# Fitting a nanobody to an ETS domain

A tryptophan sits near the start of the target's first helix, offering a broad aromatic face between the rest of that helix and a neighbouring strand. The target is an ETS domain-containing protein, and the binder is a nanobody with three binding loops, CDR1, CDR2 and CDR3.

Target sequence: NGPIQLWQFLLDLLMNPNYCHVIAWTGDGWEFKLINPDKVAELWGRQKCKPKMNYEKLSRGLRYYYDKKIIIKTAGKRYVYRFICDMKQLVMSDSPSEL

Starting nanobody: EVQLVESGGGVVQPGGSLRLSCAASGFTNNFGIMYWYRQAAGIERELIASIDSFGVKDYVDSVKGRFTISRDNSENTMYLQMNSLRAEDTGLYYCAKYDISRRDGDKTLITLEVVWGQGTLVTVSS

Here is the predicted structure of the unmutated complex.
């Protein structure tokens, strides 16, 4: 269906262990940190075919989500955000055989 | 409807080759890592390879140099080229992918689900 949205892209990265040094859950609910915000923006730019993407532009996209009640910024913590919509995770294991 | 469909399994002699395919459909996120797992009789499923939409690949040691994972993002299809097959490669091969979606009629709910294919059987025997 339509093009990938920024919130979906961030979740895809958070679920991919190869990027744990770039973006990671903080351990407090659905809070996450852009550990390397420039790299996250670079990857997002590659996904959208926008080579001049940078963190400033990406962060404006995140601010758009505040009114949509998808993501907010964690006050007082640099590059830290939180998914504020209800999240349901049906299976989150290192192996699919663990149901 | 979200689904993964594997194909390409069969019977092959040791040293032979097979190419598996995994077609993804119905996912709201075309971006995301895709995985190949296998399951031999009496053993838990094991992850054997993964590939993301940027082409970054990862393999377990037992298949490095023999298996090659690849991906066609325009067809939303992943492949596993298996060369130099051994009897211990016998098993049911599955693909897996996370579905990340927003529920219709409930804009405040995001779901994350691992979706599995039904598997394709690979038998390596003389």
């Amino acid at each position: 269906n339509g093009p990938i949205q920024l919130w979906q892209f961030l979740l895809d990265l958070l679920m991919n262990p190869n990027y744990c040094h770039v973006i990671a859950w903080t351990g407090d609910g659905w809070e996450f940190k852009l550990i390397n915000p420039d790299k996250v923006a670079e990857l997002w730019g590659r996904q959208k075919c926008k080579p001049k993407m940078n963190y400033e532009k990406l962060s404006r996209g995140l601010r758009y989500y505040y009114d949509k009640k998808i993501i907010i910024k964690t006050a007082g913590k640099r590059y830290v955000y939180r998914f504020i919509c209800d999240m349901k995770q049906l299976v989150m294991s290192d192996s699919p055989s663990e149901l | 409807e979200v689904q993964l469909v594997e194909s390409g399994g069969g019977v092959v002699q040791p040293g032979g080759s097979l190419r598996l395919s995994c077609a993804a459909s119905g996912f709201t996120n075309n971006f995301g890592i895709m995985y190949w797992y296998r399951q031999a009789a009496g053993i838990e499923r094991e992850l054997i390879a993964s590939i993301d939409s940027f082409g970054v690949k990862d393999y377990v040691d037992s298949v490095k140099g023999r298996f090659t994972i690849s991906r066609d993002n325009s067809e939303n299809t992943m492949y596993l080229q298996m060369n130099s097959l051994r009897a211990e490669d016998t098993g049911l091969y599955y693909c897996a992918k996370y579905d990340i979606s927003r529920r219709d009629g409930d804009k405040t709910l995001i779901t994350l689900e691992v979706v599995w294919g039904q598997g394709t059987l690979v038998t390596v025997s003389s």

Residues are numbered sequentially along each chain, not by an antibody scheme. All structures and outcomes here are computed predictions that no experiment has verified. Each variant is built on and compared with the working design, meaning the best one so far.

## The CDR2 edge and the CDR3 loop

Problem: The binder's Val56, in CDR2, grazes target Asn18 and Tyr19. Is binding worse or better with V56Y?

Solution: Worse, the model predicts. The variant cannot be placed reliably, so its contacts are unknown, but an aromatic ring may be too bulky here.

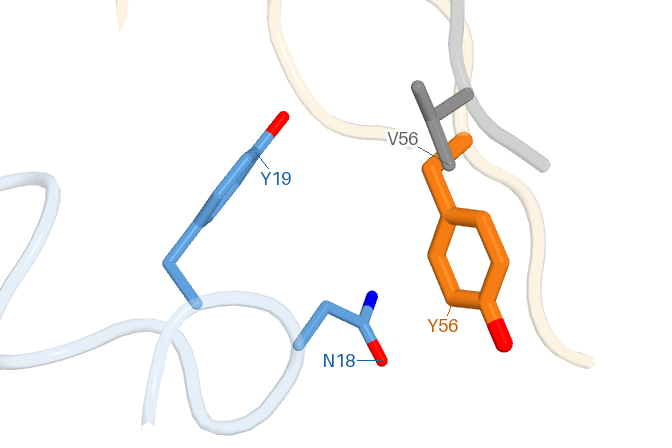
V56Y beside target Asn18 and Tyr19, with the old side chain gray, the new one orange and target residues blue. Only one of the repeated predictions is pictured each time, with dashes for its possible hydrogen bonds; the discussion ignores those that don't recur across predictions.

Problem: What's the verdict on V56L, at the same spot beside target Asn18 and Tyr19?

Solution: Unfavourable, with weaker predicted binding and no dependable structure. Both replacements are larger than valine, which suggests limited room.

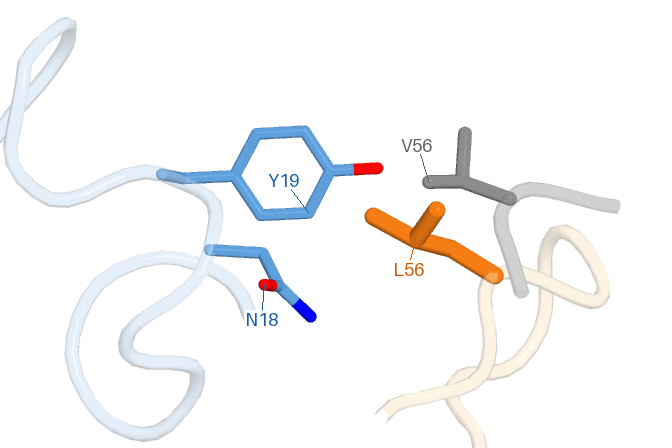
V56L beside target Asn18 and Tyr19.

Problem: Arg102, in CDR3, lies against target Trp7 and Ile70. Could R102T give the binder a tighter hold?

Solution: No, a looser hold is expected. The pose is uncertain, but short, branched threonine probably cannot stretch along the tryptophan as arginine does.

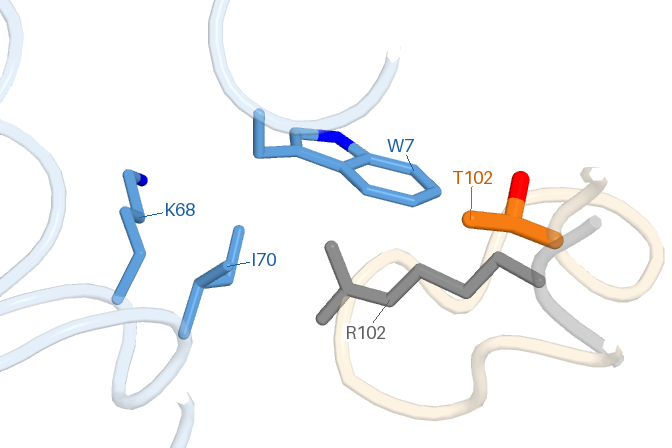
R102T with target Trp7, Lys68 and Ile70.

Problem: Leu109, in CDR3, rests on target Asp86. Does the L109T variant outperform the working design?

Solution: Yes, it is predicted to bind better, and the change is kept. Thr109 only brushes target Asp86 and Lys88, while binder Ile33 gains a backbone hydrogen bond to target Asp12 and binder Ile100 meets target Gln8. Threonine, polar and at home in strands, may suit these charged neighbours better than leucine.

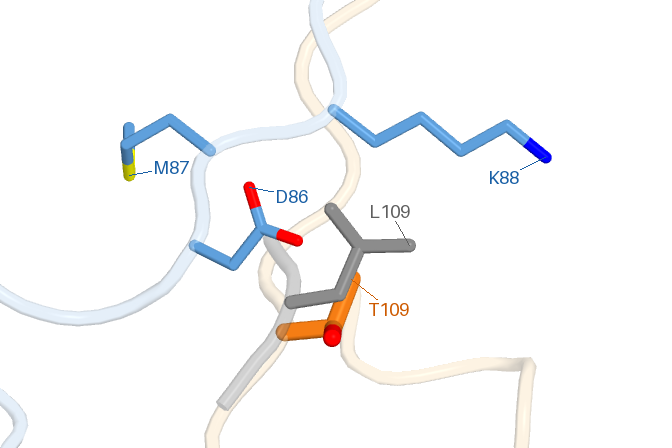
L109T with target Asp86, Met87 and Lys88.

Problem: Binder Asp58, in CDR2, touches target Leu99, and binder Tyr98, in CDR3, lies on target Met15 and Pro96. Does D58N/Y98D reduce affinity?

Solution: Yes, predicted affinity falls sharply, and no trustworthy pose emerges. A charge against methionine and proline could be costly, though the two changes cannot be separated.

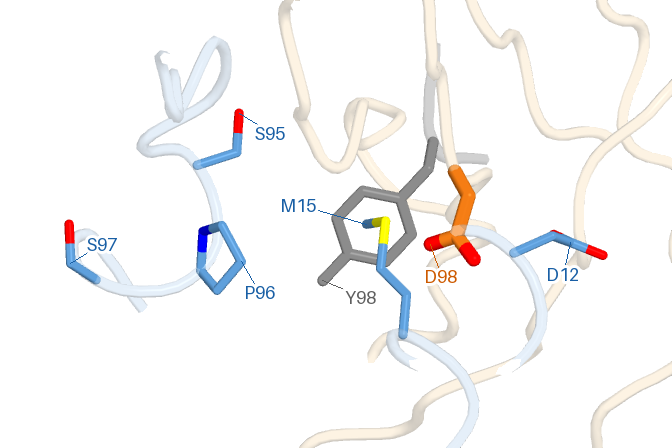
Y98D with target Asp12, Met15, Ser95, Pro96 and Ser97.

## CDR3 along the target's strand

Problem: Binder Leu112 contacts target Met15 and Trp30 and pairs its backbone with target Lys88, while binder Glu113 leans on target Leu90. Would you say L112I/E113R pushes affinity up or down?

Solution: Up, by a large computed margin, and both changes join the working design. Ile112 touches target Leu11 and Met15 and makes backbone hydrogen bonds with target Lys88 and Leu90, and Arg113 keeps the Leu90 contact. Binder Ile110 also reaches target Phe83. Isoleucine's preference for strands may steady the pairing, but either change could be responsible.

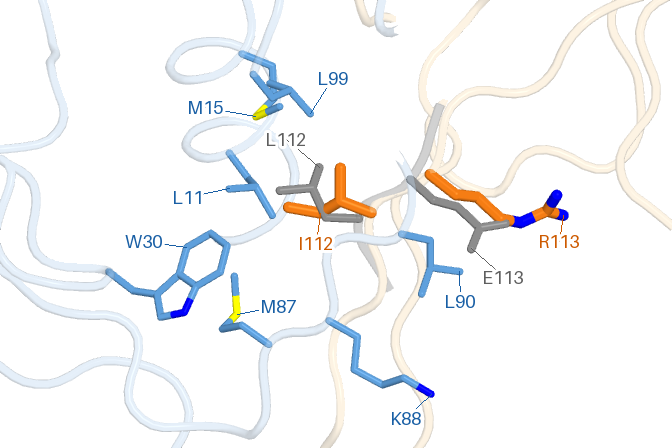
L112I/E113R among target residues including Leu11, Met15, Trp30, Lys88 and Leu90.

Problem: Binder Arg102 now rests only on target Trp7. Is binding worse or better with R102Q?

Solution: Neither; predicted binding is about the same, and arginine stays. Gln102 still lies against the tryptophan, suggesting that a long, flexible, polar side chain matters more than charge.

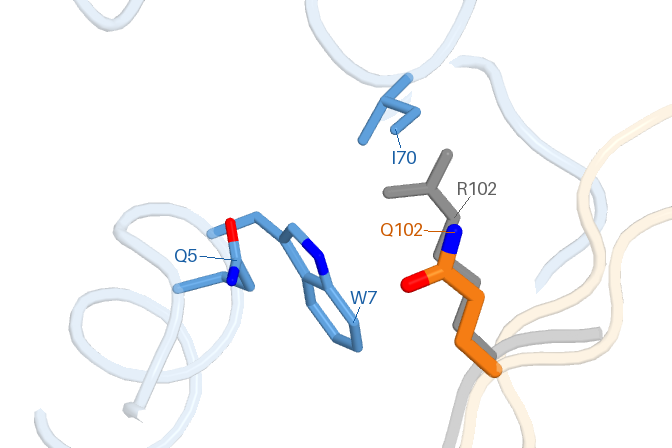
R102Q with target Gln5, Trp7 and Ile70.

Problem: Binder Ile110 nestles among target Trp7, Phe83, Cys85 and Met87, its backbone paired with target Asp86 and Lys88. What's the verdict on I110L?

Solution: Very unfavourable, with much weaker predicted binding and no reliable placement. Leucine has the same atoms branched differently, so this hydrophobic pocket seems to select for shape.

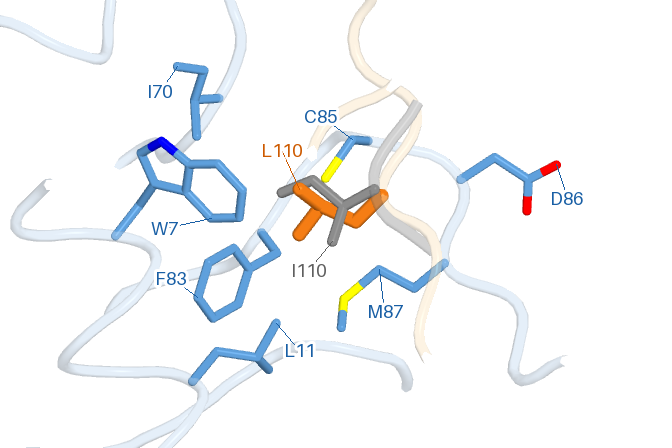
I110L among target residues including Trp7, Phe83, Cys85 and Met87.

Problem: Binder Lys107 only just reaches target Asp86. Could K107R tighten the hold?

Solution: No, the modelled hold stays similar, and lysine remains. Arg107 forms a salt bridge with target Asp86 and a hydrogen bond to the backbone of target Ile84. However, binder Arg103 comes near target Lys88, and their like charges may offset the gain.

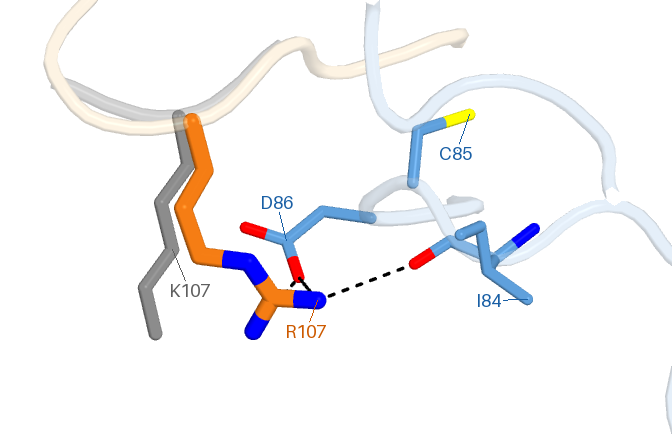
K107R with target Ile84, Cys85 and Asp86.

## The polar contacts of CDR1 and CDR2

Problem: Asn29, in CDR1, touches target Gln8 and hydrogen-bonds to target Asp12. Asp52, in CDR2, hydrogen-bonds to target Asn16 and Tyr19. Does N29Y/D52E outperform the working design?

Solution: No, it is predicted to underperform badly. Its arrangement is unresolved, but either longer side chain might overshoot its hydrogen-bonding partners.

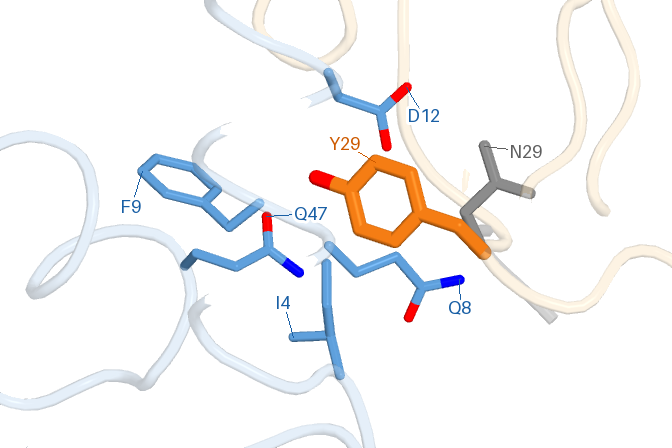
N29Y laid onto the earlier design's pose, with target Ile4, Gln8, Phe9, Asp12 and Gln47.

Problem: Binder Asp52 bonds to target Asn16 and Tyr19, while Thr108, in CDR3, contacts target Ile70 and Cys85 and pairs with the backbone of target Asp86. Does D52M/T108I reduce affinity?

Solution: Yes, computed affinity drops steeply, and the binder shifts position. Met52 lies against target Asp12 and Leu13 without the old hydrogen bonds. Ile108 loses target Ile70, and CDR1 loses contacts with target Gln8 and Phe9. The missing polar bonds may explain the shift, though neither change is isolated.

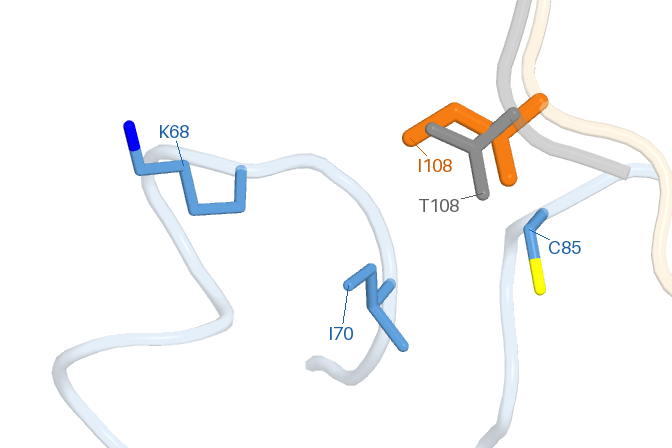
T108I with target Lys68, Ile70 and Cys85.

Problem: With binder Asp52 bonded to target Asn16 and Tyr19, and binder Tyr98 on target Met15 and Pro96, which way do you think D52I/Y98M pushes affinity?

Solution: Far down, in the prediction, with no credible pose. Isoleucine cannot make aspartate's hydrogen bonds and methionine lacks tyrosine's flat ring, so either could be at fault.

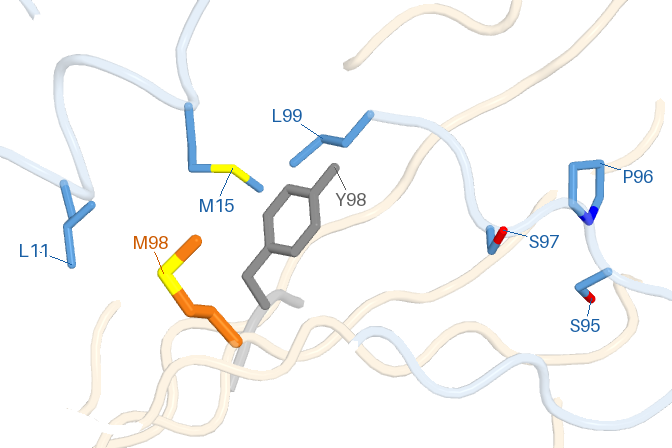
Y98M among target residues including Leu11, Met15 and Pro96.

Problem: Gly32, in CDR1, skims target Asp12. Is binding worse or better with G32N?

Solution: Neither, as modelled, so glycine stays. Asn32 settles against target Asp12, and the binder's framework Arg45 gains a salt bridge with target Asp94. Such polar contacts may only repay the cost of displacing water.

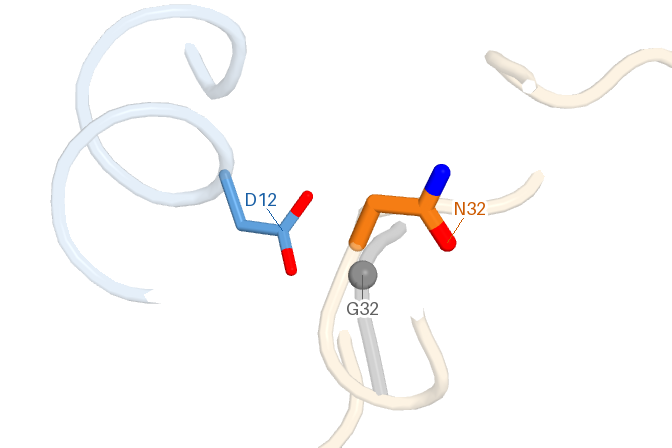
G32N beside target Asp12.

Problem: Binder Asn29 touches target Gln8 and bonds to target Asp12, while binder Thr109 now rests on target Asp86 and Lys88. What's the verdict on N29I/T109E?

Solution: Unfavourable, with weaker binding expected. Ile29 contacts target Ile4 and Gln8 but gives up the hydrogen bond, and Glu109 sits against target Asp86. The lost bond or the adjacent negative charges could account for the decline.

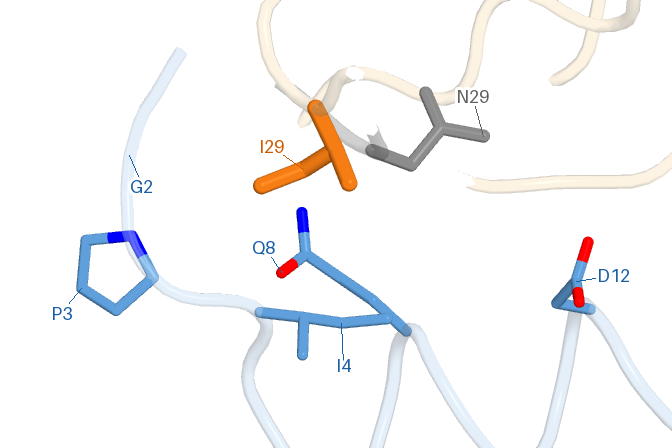
N29I with target Gly2, Pro3, Ile4, Gln8 and Asp12.

Problem: Binder Asn29 meets target Gln8 and Asp12, and binder Tyr98 covers target Met15 and Pro96. Could N29Q/Y98V give a tighter hold?

Solution: No, the predicted hold is far looser. Gln29 trades target Asp12 for hydrogen bonds to the backbone of target Gly2 and Ile4. Val98 still touches target Met15, but it loses target Pro96, as do the binder's Tyr35 and Tyr37. That thinner packing may contribute.

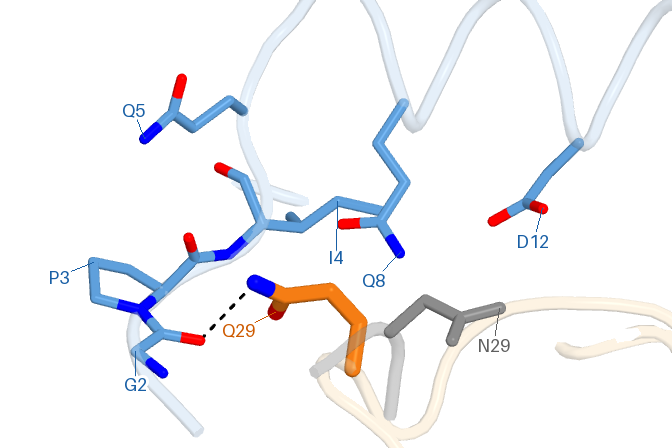
N29Q among target residues including Gly2, Ile4, Gln8 and Asp12.

## Around the target's first helix

Problem: Binder Arg102 lies along target Trp7. Does the R102F variant outperform the working design?

Solution: No, its computed binding is far weaker. Phe102 contacts target Trp7 and Ile70, but binder Thr108 loses target Cys85 and binder Asn29 loses target Gln8. A rigid ring may disturb its neighbours where flexible arginine and glutamine can adapt.

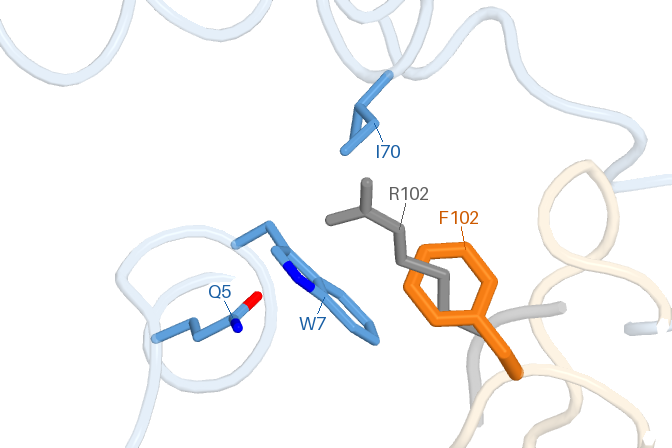
R102F with target Gln5, Trp7 and Ile70.

Problem: Ser101, in CDR3, has only glancing contact with target Trp7. Does S101T reduce affinity?

Solution: No, it raises predicted affinity and is carried forward. Thr101 hardly touches the tryptophan either. In CDR1, Thr28 trades its hydrogen bond to target Gln8 for a backbone bond with target Gly2, and Asn29 now bonds to that glutamine. The local contacts do not explain the gain, though threonine may steady the loop.

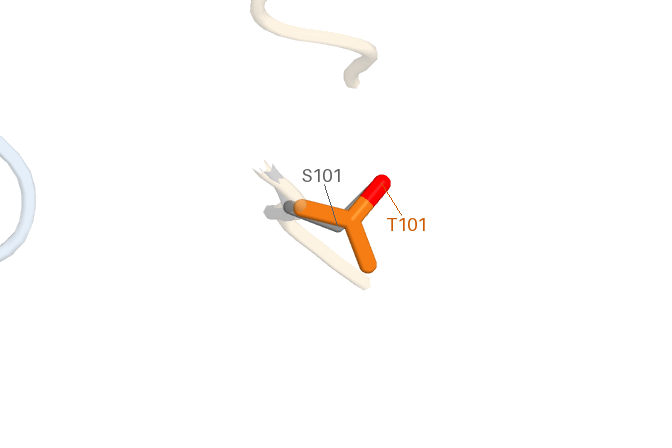
S101T, with no target residue close enough to be drawn.

Problem: Binder Tyr98 now rests on target Met15. In your view, does Y98V alone push affinity up or down?

Solution: Down, and steeply, the model predicts. Val98 scarcely reaches the methionine, binder Arg102 loses a hydrogen bond to target Gln5, and binder Ile112 loses target Gln89. Valine seems too small, and it could account for the earlier N29Q/Y98V result by itself.

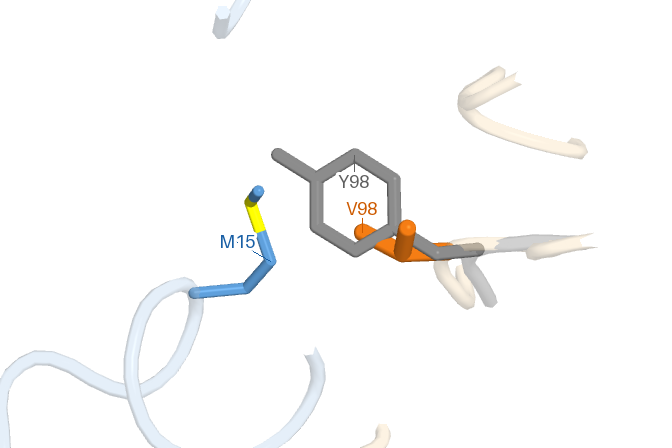
Y98V beside target Met15.

Problem: Asn30, in CDR1, hydrogen-bonds to target Asn1 through both backbone and side chain. Is binding worse or better with N30G?

Solution: Neither; predicted binding is about unchanged, and asparagine stays. Gly30 merely brushes target Ile4, while binder Thr28 returns to target Gln8. CDR1 appears to have comparable alternative ways of meeting this end of the target.

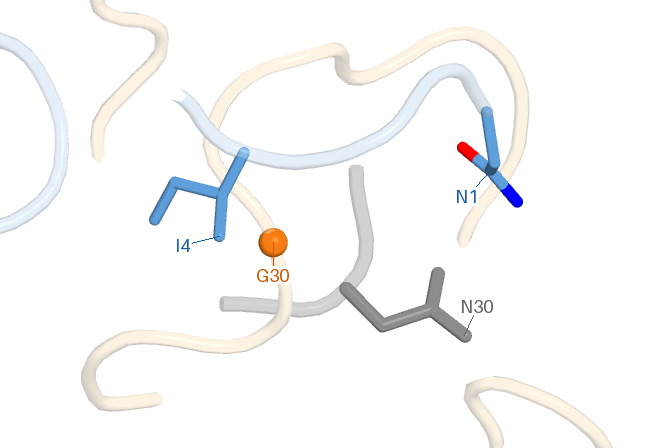
N30G with target Asn1 and Ile4.

## What the target wants from a binder

The best design carries S101T/L109T/L112I/E113R. It is predicted to bind far better than the starting nanobody, and its interface is modelled with confidence.

Final sequence: EVQLVESGGGVVQPGGSLRLSCAASGFTNNFGIMYWYRQAAGIERELIASIDSFGVKDYVDSVKGRFTISRDNSENTMYLQMNSLRAEDTGLYYCAKYDITRRDGDKTTITIRVVWGQGTLVTVSS

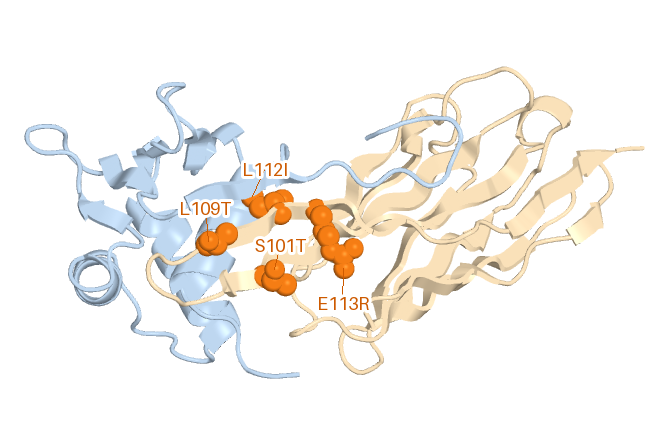
The final complex, with the target pale blue, the binder pale orange and side chains that differ from the start as orange spheres.

The predictions favour a CDR3 that pairs its backbone with the target's strand at Asp86, Lys88 and Leu90. Binder Ile110 fills the pocket beside target Trp7, where even leucine is a poor substitute. Threonine is preferred to leucine at binder position 109 and to serine at 101, and Ile112 and Arg113 are favoured as a pair.

Against the helix, the predictions favour the large ring of binder Tyr98 over target Met15, and a long, flexible, polar side chain, arginine or glutamine, at binder position 102. Binder Phe31, Phe54 and Ile100 also pack against this helix, although no variant tests them. In CDR1 and CDR2, short polar Asn29 and Asp52 are the safer choices, with the caveat that they change only alongside other positions.

The modelled results advise against larger side chains at binder position 56, valine at 98, and threonine or phenylalanine at 102. Extra polar contacts at binder positions 32 and 107 bring no clear predicted gain, so the priority appears to be backbone pairing and a close hydrophobic fit.